Scientist: This site mixes exposed hydrophobic side chains and a glycine-rich loop with charged residues on a helix. An antibody has to cover the greasy parts without leaving buried polar groups unpartnered. The target is a two-component response regulator from Rhodobacterales: MARILIADDDPSYHQAFYAAVEVLGHEAVGVASSDKVVPALKEQRFDILFLDVLMPGGGAISTIHAVRAVDADLPIVIITGNAAVFDSPIVSEGLRMAQARVPKTAGLDDLRRVIDDLLA

The starting antibody Fv is: VH: QVQLVQSGAEVKKPGASVKVSCKASGYTFTDIPINWVRQAPGQGLEWMGWIALDDGETNYAQKVQGRVTMTADTSTSTAYMDLRSLRSDDTAVYYCARAVYDEDFYSIFVWGQGTTVTVSS VL: DIVMTQTPLSLSVTPGQPASISCKSSQSLLILDYMTELYWYLQKPGQPPQLLIYKVSNRASGVPDRFSGSGSGTDFTLKISRVEAEDVGIYYCMQAYQYPITFGQGTKVEIK

Computed backbone of the complex, before any changes:
């Protein structure tokens, strides 16, 4: 069982994500903006961070760097509603510190595989 | 502040090689690649590729693939661009550049001062 | 490769007058409604390029508000509301939508 932090501004996605990871035998806590990520990491231990790269208000890349300042080893998964964003040179270059990139449309088997690989 | 300081000007003959260095200083994350861009006299800018300082991963522009090798020394925060089999049309100012981030994505490119390479017989 | 076409290639402007530069891409640069990887640089004489505008319309830090960018899809515009002597140089648009990263041919702006 892992404790997963999800950062995404969409409450409906939070609920879908909680349900999916519960089926996989894990639990999740959500925050709605990038600036709440580091405070959440300081309050509780988490095994994985899932971070939406396209949140309004931004800050995904700066958040990754801030997380590394407090936890050098925490696995970070980048999520997005549009996988085409991963093909952009600028986004690609900035997100090199993340351990995985997953579209929001990923199924349970894909999520299981990513989570199991990061926890190994 | 991130600064990129490049090596000095070079004069080369056709068929030779040149190696240009780019030293990063200030606040630097090794996960963000150094890009190389050149500018022939009176011409526009041409992207040549990039190298990641942390693991040496490279991505080369197709036009220079086979003649260029980019390397990095993480202990000195220095990237290198080696261009072989020089021709007169390789005469250019060679820039290194990297992104820095703002509150959303990284998007601001910091450029080195440029290195003039002249290829003449 | 994405071809970036600038017009005009040269401008001669009376100080204090507006200037407008067009940049057209050979294909759409739009990923999402607000993520368009189109950038503008100014290269002053004897200097490396410096960023003016990122993602179509956002001014880089320290760039005066007389500079503005607009456009979508394949058609983009840089405007200078009042040209000053320090604005002399070559302006480039750049796409970072896909590799290879490509630039427009440049627009030389001079004071007449």
């Amino acid at each position: 069982m892992a404790r997963i932090l999800i950062a995404d501004d969409d409450p409906s996605y939070h609920q879908a994500f909680y349900a999916a990871v519960e089926v996989l035998g894990h639990e999740a806590v959500g925050v709605a903006s990038s600036d709440k990520v580091v405070p959440a990491l300081k309050e509780q231990r988490f095994d994985i961070l899932f971070l939406d790269v396209l949140m309004p208000g931004g800050g995904a890349i700066s958040t990754i760097h801030a997380v590394r300042a407090v936890d050098a080893d925490l696995p970070i998964v980048i999520i997005t509603g549009n996988a085409a964003v991963f093909d952009s040179p600028i986004v690609s270059e900035g997100l090199r510190m993340a351990q995985a990139r997953v579209p929001k449309t990923a199924g349970l088997d894909d999520l299981r595989r990513v989570i199991d690989d990061l926890l190994a | 502040q991130v600064q990129l300081v490049q090596s000095g000007a070079e004069v080369k003959k056709p068929g030779a090689s040149v190696k240009v260095s780019c030293k990063a200083s200030g606040y630097t994350f090794t996960d963000i690649p150094i890009n190389w861009v050149r500018q022939a006299p009176g011409q526009g800018l041409e992207w040549m590729g990039w190298i990641a300082l942390d693991d040496g991963e490279t991505n080369y522009a197709q036009k220079v693939q086979g003649r260029v090798t980019m390397t990095a020394d993480t202990s000195t925060s220095t990237a290198y661009m080696d261009l072989r089999s020089l021709r007169s049309d390789d005469t250019a100012v060679y820039y290194c550049a990297r992104a820095v981030y703002d509150e959303d994505f990284y998007s601001i490119f910091v450029w080195g001062q440029g290195t003039t390479v002249t290829v003449s017989s | 490769d994405i071809v970036m076409t600038q017009t005009p290639l040269s401008l001669s402007v009376t100080p204090g007058q507006p200037a407008s530069i067009s940049c057209k891409s050979s294909q759409s640069l739009l990923i999402l409604d607000y993520m368009t990887e189109l950038y503008w640089y100014l290269q002053k004489p004897g200097q490396p390029p410096q960023l003016l505008i990122y993602k179509v319309s956002n001014r880089a830090s320290g760039v005066p508000d007389r500079f503005s960018g607009s456009g979508s899809g394949t058609d983009f515009t840089l405007k200078i509301s009042r040209v000053e002597a320090e604005d002399v140089g070559i302006y480039y648009c750049m796409q970072a939508y896909q590799y290879p990263i490509t630039f427009g041919q440049g627009t030389k702006v001079e004071i007449k």

How do they meet?

Colleague: Every structure and binding effect here is computed, not measured. Numbering is sequential along each chain, and I call binder residues heavy or light. Heavy D54, D55 and E57 form salt bridges with target R96, and heavy N35 hydrogen-bonds to target E93. Heavy Y101 lies against target I61, S62 and H65, while the light chain covers target L54, P89 and I90.

Scientist: Is there any binding benefit from heavy S107G?

Colleague: Yes, a large predicted benefit, so it is carried forward. Neither residue at this CDR-H3 position keeps contact with the target. Elsewhere, heavy D31, I32 and W50 settle against target H65, G94 and E93 respectively, while some light-chain contacts go. Glycine's backbone freedom may let the loop seat differently.

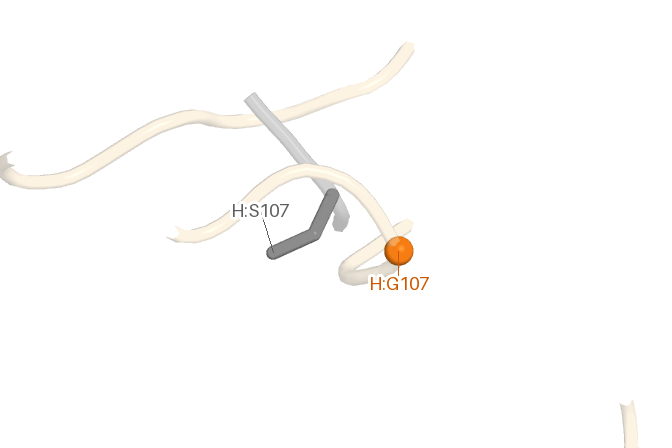
Heavy S107G, with the old side chain gray and the new orange; target residues, blue in close-ups, are too distant to appear here. In every panel, a dashed line is a polar contact in that particular model; the text follows the consensus of the predictions, so the two can differ.

Scientist: Against the best design so far, would heavy N35S + heavy D54Y raise or lower binding?

Colleague: Lower it sharply, the prediction says, and no reliable pose emerges. Heavy N35 in CDR-H1 bonds to target E93, and heavy D54 in CDR-H2 pairs with target R96. Serine may fall short, or tyrosine may crowd the arginine, but this trial cannot separate them.

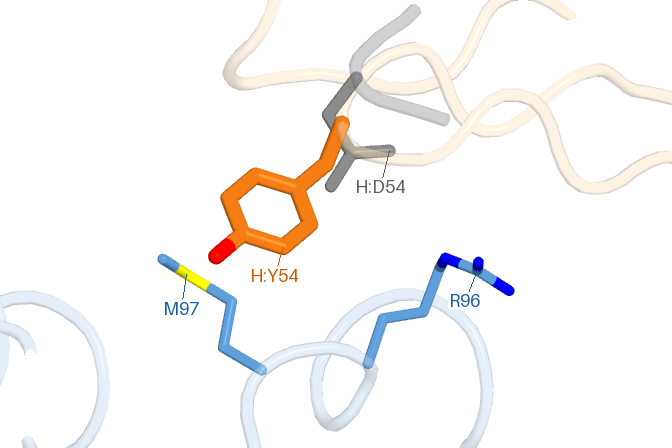
Heavy D54Y, with target R96 and M97.

Scientist: Should heavy D55Y + light I101K be avoided?

Colleague: Yes, predicted binding drops steeply, leaving the pose uncertain. Tyrosine removes a charge that pairs with target R96. Light I101 in CDR-L3 only grazes target P89 and E93, but lysine there might bury a charge beside the proline. Either could be responsible.

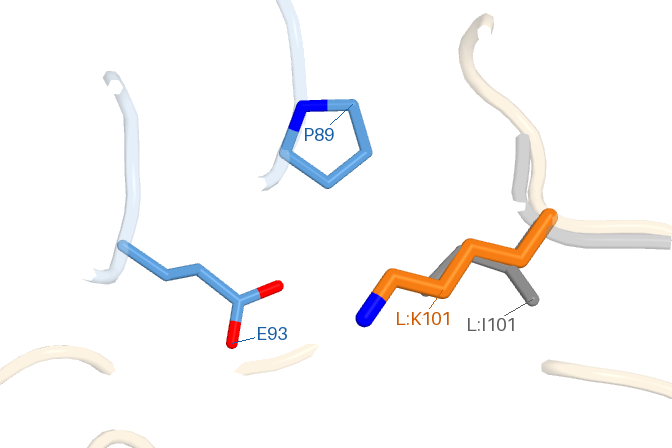
Light I101K laid onto the earlier design's pose, with target P89 and E93.

Scientist: Would the antibody bind better or worse after heavy I108V?

Colleague: Worse, as modelled. Neither side chain at this CDR-H3 position holds a target contact. Heavy I32, W50 and E57 lose packing against target G94, E93 and R96, although heavy Y101 gains hydrogen bonds to the target backbone. The larger isoleucine may support the binding loops from behind.

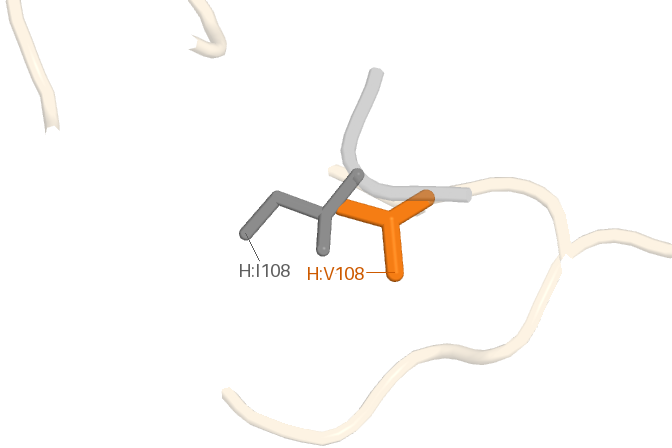
Heavy I108V, with no target residue near enough to draw.

Scientist: Does heavy D31I + light Y34F bring any benefit?

Colleague: None. It is a serious predicted liability, with no dependable pose. Heavy D31 in CDR-H1 hydrogen-bonds to target H65, and light Y34 in CDR-L1 to the backbone of target L54 and M55. Both replacements remove the polar groups involved, though the share of each is unknown.

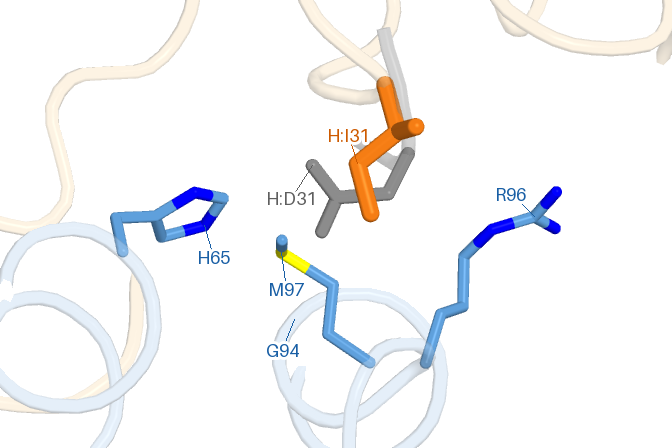
Heavy D31I, with target H65, G94, R96 and M97.

Scientist: Would heavy W50N be expected to raise or lower binding?

Colleague: Lower it greatly, by the computation. Heavy W50 in CDR-H2 hydrogen-bonds to target E93 and rests against target E93 and R96. The variant cannot be placed with confidence. Asparagine can donate a hydrogen bond too, but probably lacks the reach and bulk to fill this space.

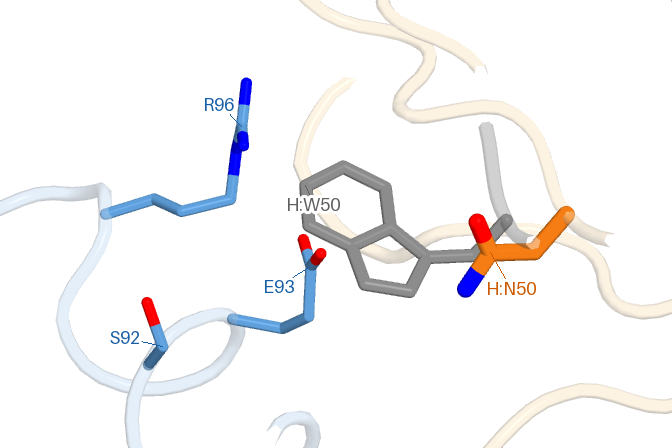
Heavy W50N, with target S92, E93 and R96.

Scientist: Should heavy F29S + light L32S be avoided?

Colleague: No, it boosts predicted binding, and both are kept. In CDR-H1, heavy S29 only brushes target H65, where phenylalanine packs. In CDR-L1, light S32 retains leucine's contact with target L54. The pose shifts: heavy Y101 now hydrogen-bonds to the backbone of target I90 and G94, while heavy D31 leaves target H65 and heavy W50 stops packing against target E93. Smaller side chains may permit this reseating, but neither earns the credit alone.

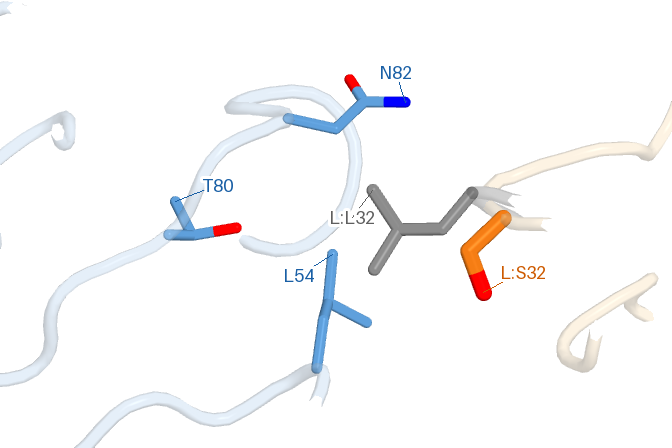
Light L32S, with target L54, T80 and N82.

Scientist: Is binding better or worse after heavy A99R + heavy D104G?

Colleague: Far worse, in the prediction. Both sit in CDR-H3. Heavy A99 skims target I90 and E93, whereas arginine presses on both and forms a salt bridge with the glutamate. Heavy position 104 trades a faint contact with target G57 for one with target S62. The pose moves, bringing in heavy Y106 but breaking heavy N35's bond to target E93 and heavy Y101's contact with target I61. The new salt bridge apparently cannot repay the rearrangement.

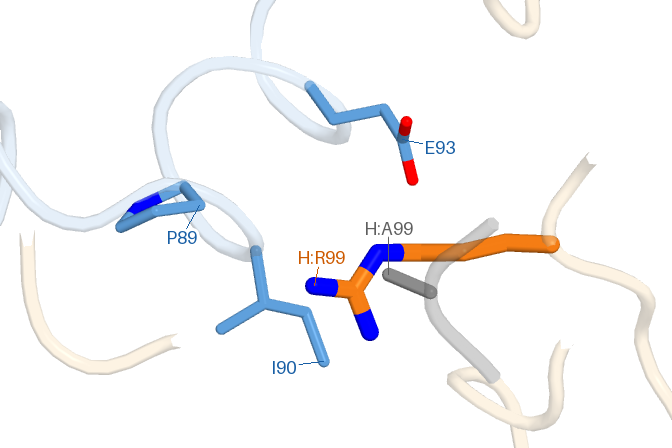
Heavy A99R, with target P89, I90 and E93.

Scientist: Any benefit from heavy D54N + heavy D104S?

Colleague: Yes, a predicted benefit, and both join the best design so far. Heavy N54 holds target R96 by a hydrogen bond instead of a salt bridge. Heavy S104 still grazes target G57, and now target G59 too. Heavy D31 and I32 gain packing against target R96 and M97. Shedding charge may make these acidic loops cheaper to bury, though either replacement could dominate.

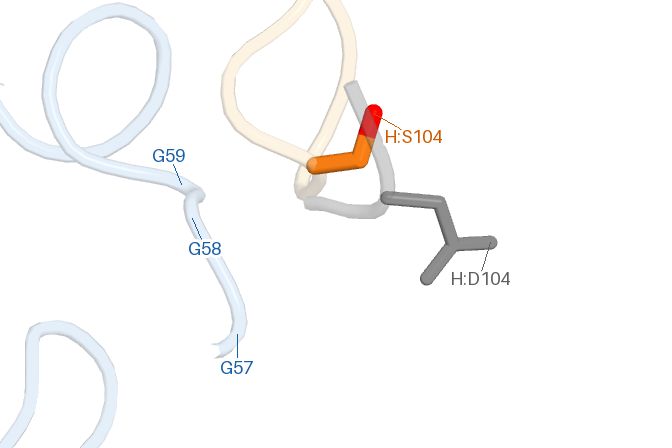
Heavy D104S, with target G57, G58 and G59.

Scientist: Would heavy Y27W raise or lower binding?

Colleague: Neither; expected binding is about unchanged, so tyrosine stays. Heavy Y27 in CDR-H1 leans on target H65 and hydrogen-bonds to it, while tryptophan makes no lasting contact. That suggests this interaction contributes little.

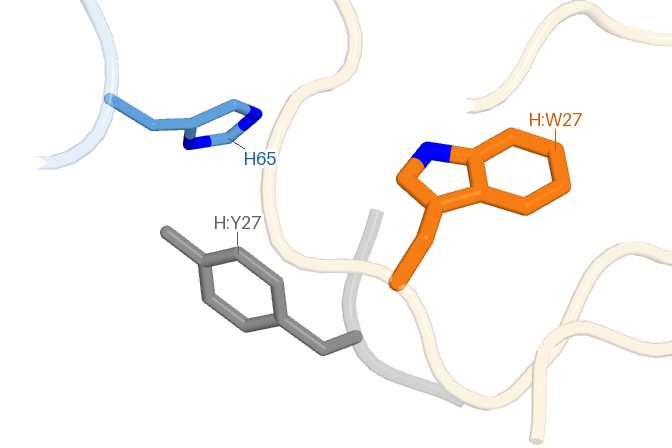
Heavy Y27W, with target H65.

Scientist: Should heavy Y101I + light Y97T be avoided?

Colleague: Yes, modelled binding drops a long way. Heavy Y101 fits against target I61, I90 and G94 and bonds to the backbone of the latter two. Isoleucine, lacking the ring and hydroxyl, lies against target S62 and H65 instead. In CDR-L3, light Y97's backbone bond to target S88 gives way to glancing contact. Losing the heavy tyrosine is a plausible cause, but it is not isolated.

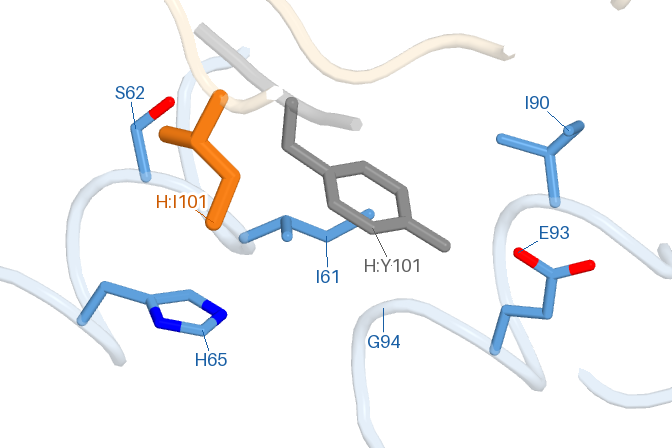
Heavy Y101I, with target I61, S62, H65, I90, E93 and G94.

Scientist: Would it bind better or worse with heavy A99K + light I31F?

Colleague: Much worse, as computed, and without a trustworthy pose. Heavy A99 sits just within reach of target I90 and E93, and light I31 in CDR-L1 bonds through its backbone to target N82. Both replacements add bulk, so crowding is possible. Arginine and lysine at heavy 99 both appear in poor variants, suggesting little room for a long cation.

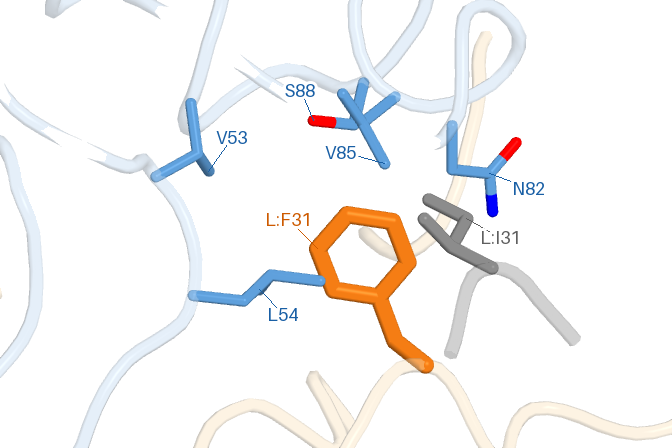
Light I31F, with target V53, L54, N82, V85 and S88.

Scientist: Is there a binding benefit from heavy E103A?

Colleague: No benefit and no harm are predicted, and glutamate remains. Heavy E103 in CDR-H3 bonds backbone to backbone with target G59, whereas alanine only skirts target G57 to G59 and S62. Neither that bond nor the acid seems critical.

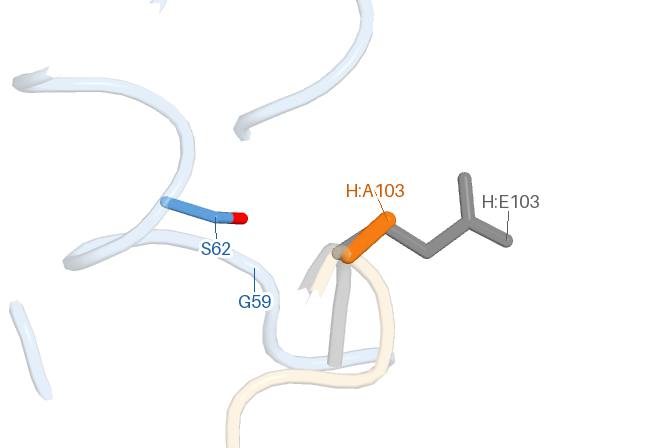
Heavy E103A, with target G59 and S62.

Scientist: Would heavy A52H + heavy D55E raise or lower binding?

Colleague: Lower it, according to the prediction. In CDR-H2, histidine turns alanine's faint touch on target R96 into packing and a hydrogen bond, and glutamate preserves the salt bridge. But heavy D31 loses its backbone bond and packing with target R96, and heavy I32 leaves target G94. Extra bulk around the arginine may displace CDR-H1.

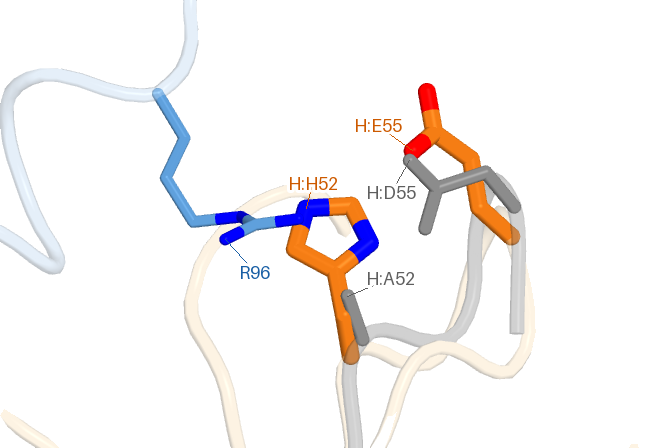
Heavy A52H + heavy D55E, with target R96.

Scientist: Should heavy D55S + light I101A be avoided?

Colleague: Yes, computed binding falls severely, and the pose is unresolved. Serine cannot keep the salt bridge to target R96, and alanine offers less surface to target P89 than isoleucine. Either loss could matter.

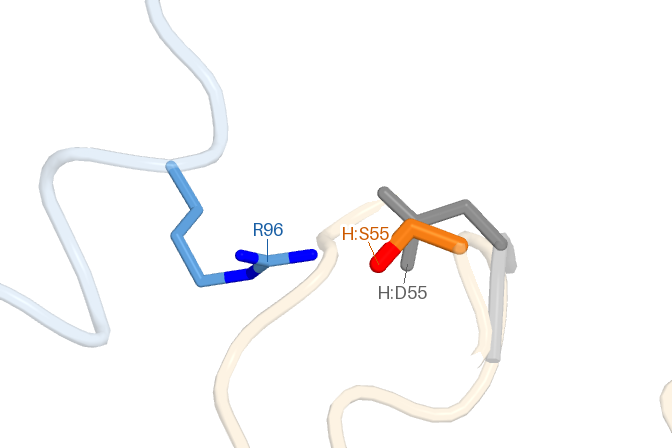
Heavy D55S laid onto the earlier design's pose, with target R96.

Scientist: Which variant ranks highest overall?

Colleague: The one with heavy F29S + heavy D54N + heavy D104S + heavy S107G + light L32S. It has a confidently modelled interface and is predicted to bind far better than the start: VH: QVQLVQSGAEVKKPGASVKVSCKASGYTSTDIPINWVRQAPGQGLEWMGWIALNDGETNYAQKVQGRVTMTADTSTSTAYMDLRSLRSDDTAVYYCARAVYDESFYGIFVWGQGTTVTVSS VL: DIVMTQTPLSLSVTPGQPASISCKSSQSLLISDYMTELYWYLQKPGQPPQLLIYKVSNRASGVPDRFSGSGSGTDFTLKISRVEAEDVGIYYCMQAYQYPITFGQGTKVEIK

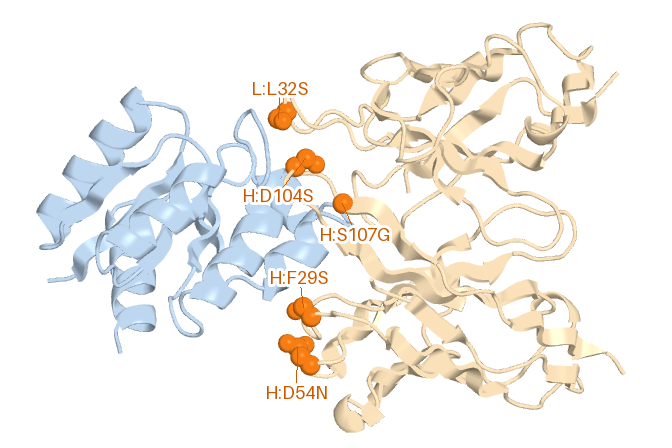
The final complex, with the target pale blue, the binder pale orange and side chains that differ from the start as orange spheres.

Scientist: What does this target want from a binder?

Colleague: The predictions favor compact polar partners for its charged residues: heavy N54, D55 and E57 and the backbone of heavy D31 around target R96, and heavy N35 at target E93. They favor hydrophobic cover for target P89 and I90 from heavy Y101 and F109 and light Y39, Y99 and I101, with heavy Y101's hydroxyl reaching the target backbone.

Single replacements give the clearest evidence, favoring glycine at heavy 107, isoleucine at heavy 108 and tryptophan at heavy 50, while heavy 27 and 103 tolerate the changes tried. Serines at heavy 29, heavy 104 and light 32, and asparagine at heavy 54, are supported only in pairs. Paired trials also argue against long cations at heavy 99, extra bulk around target R96, and stripping the polar groups from heavy D31, heavy Y101 or light Y34. An added contact is not favored when it unseats those around it.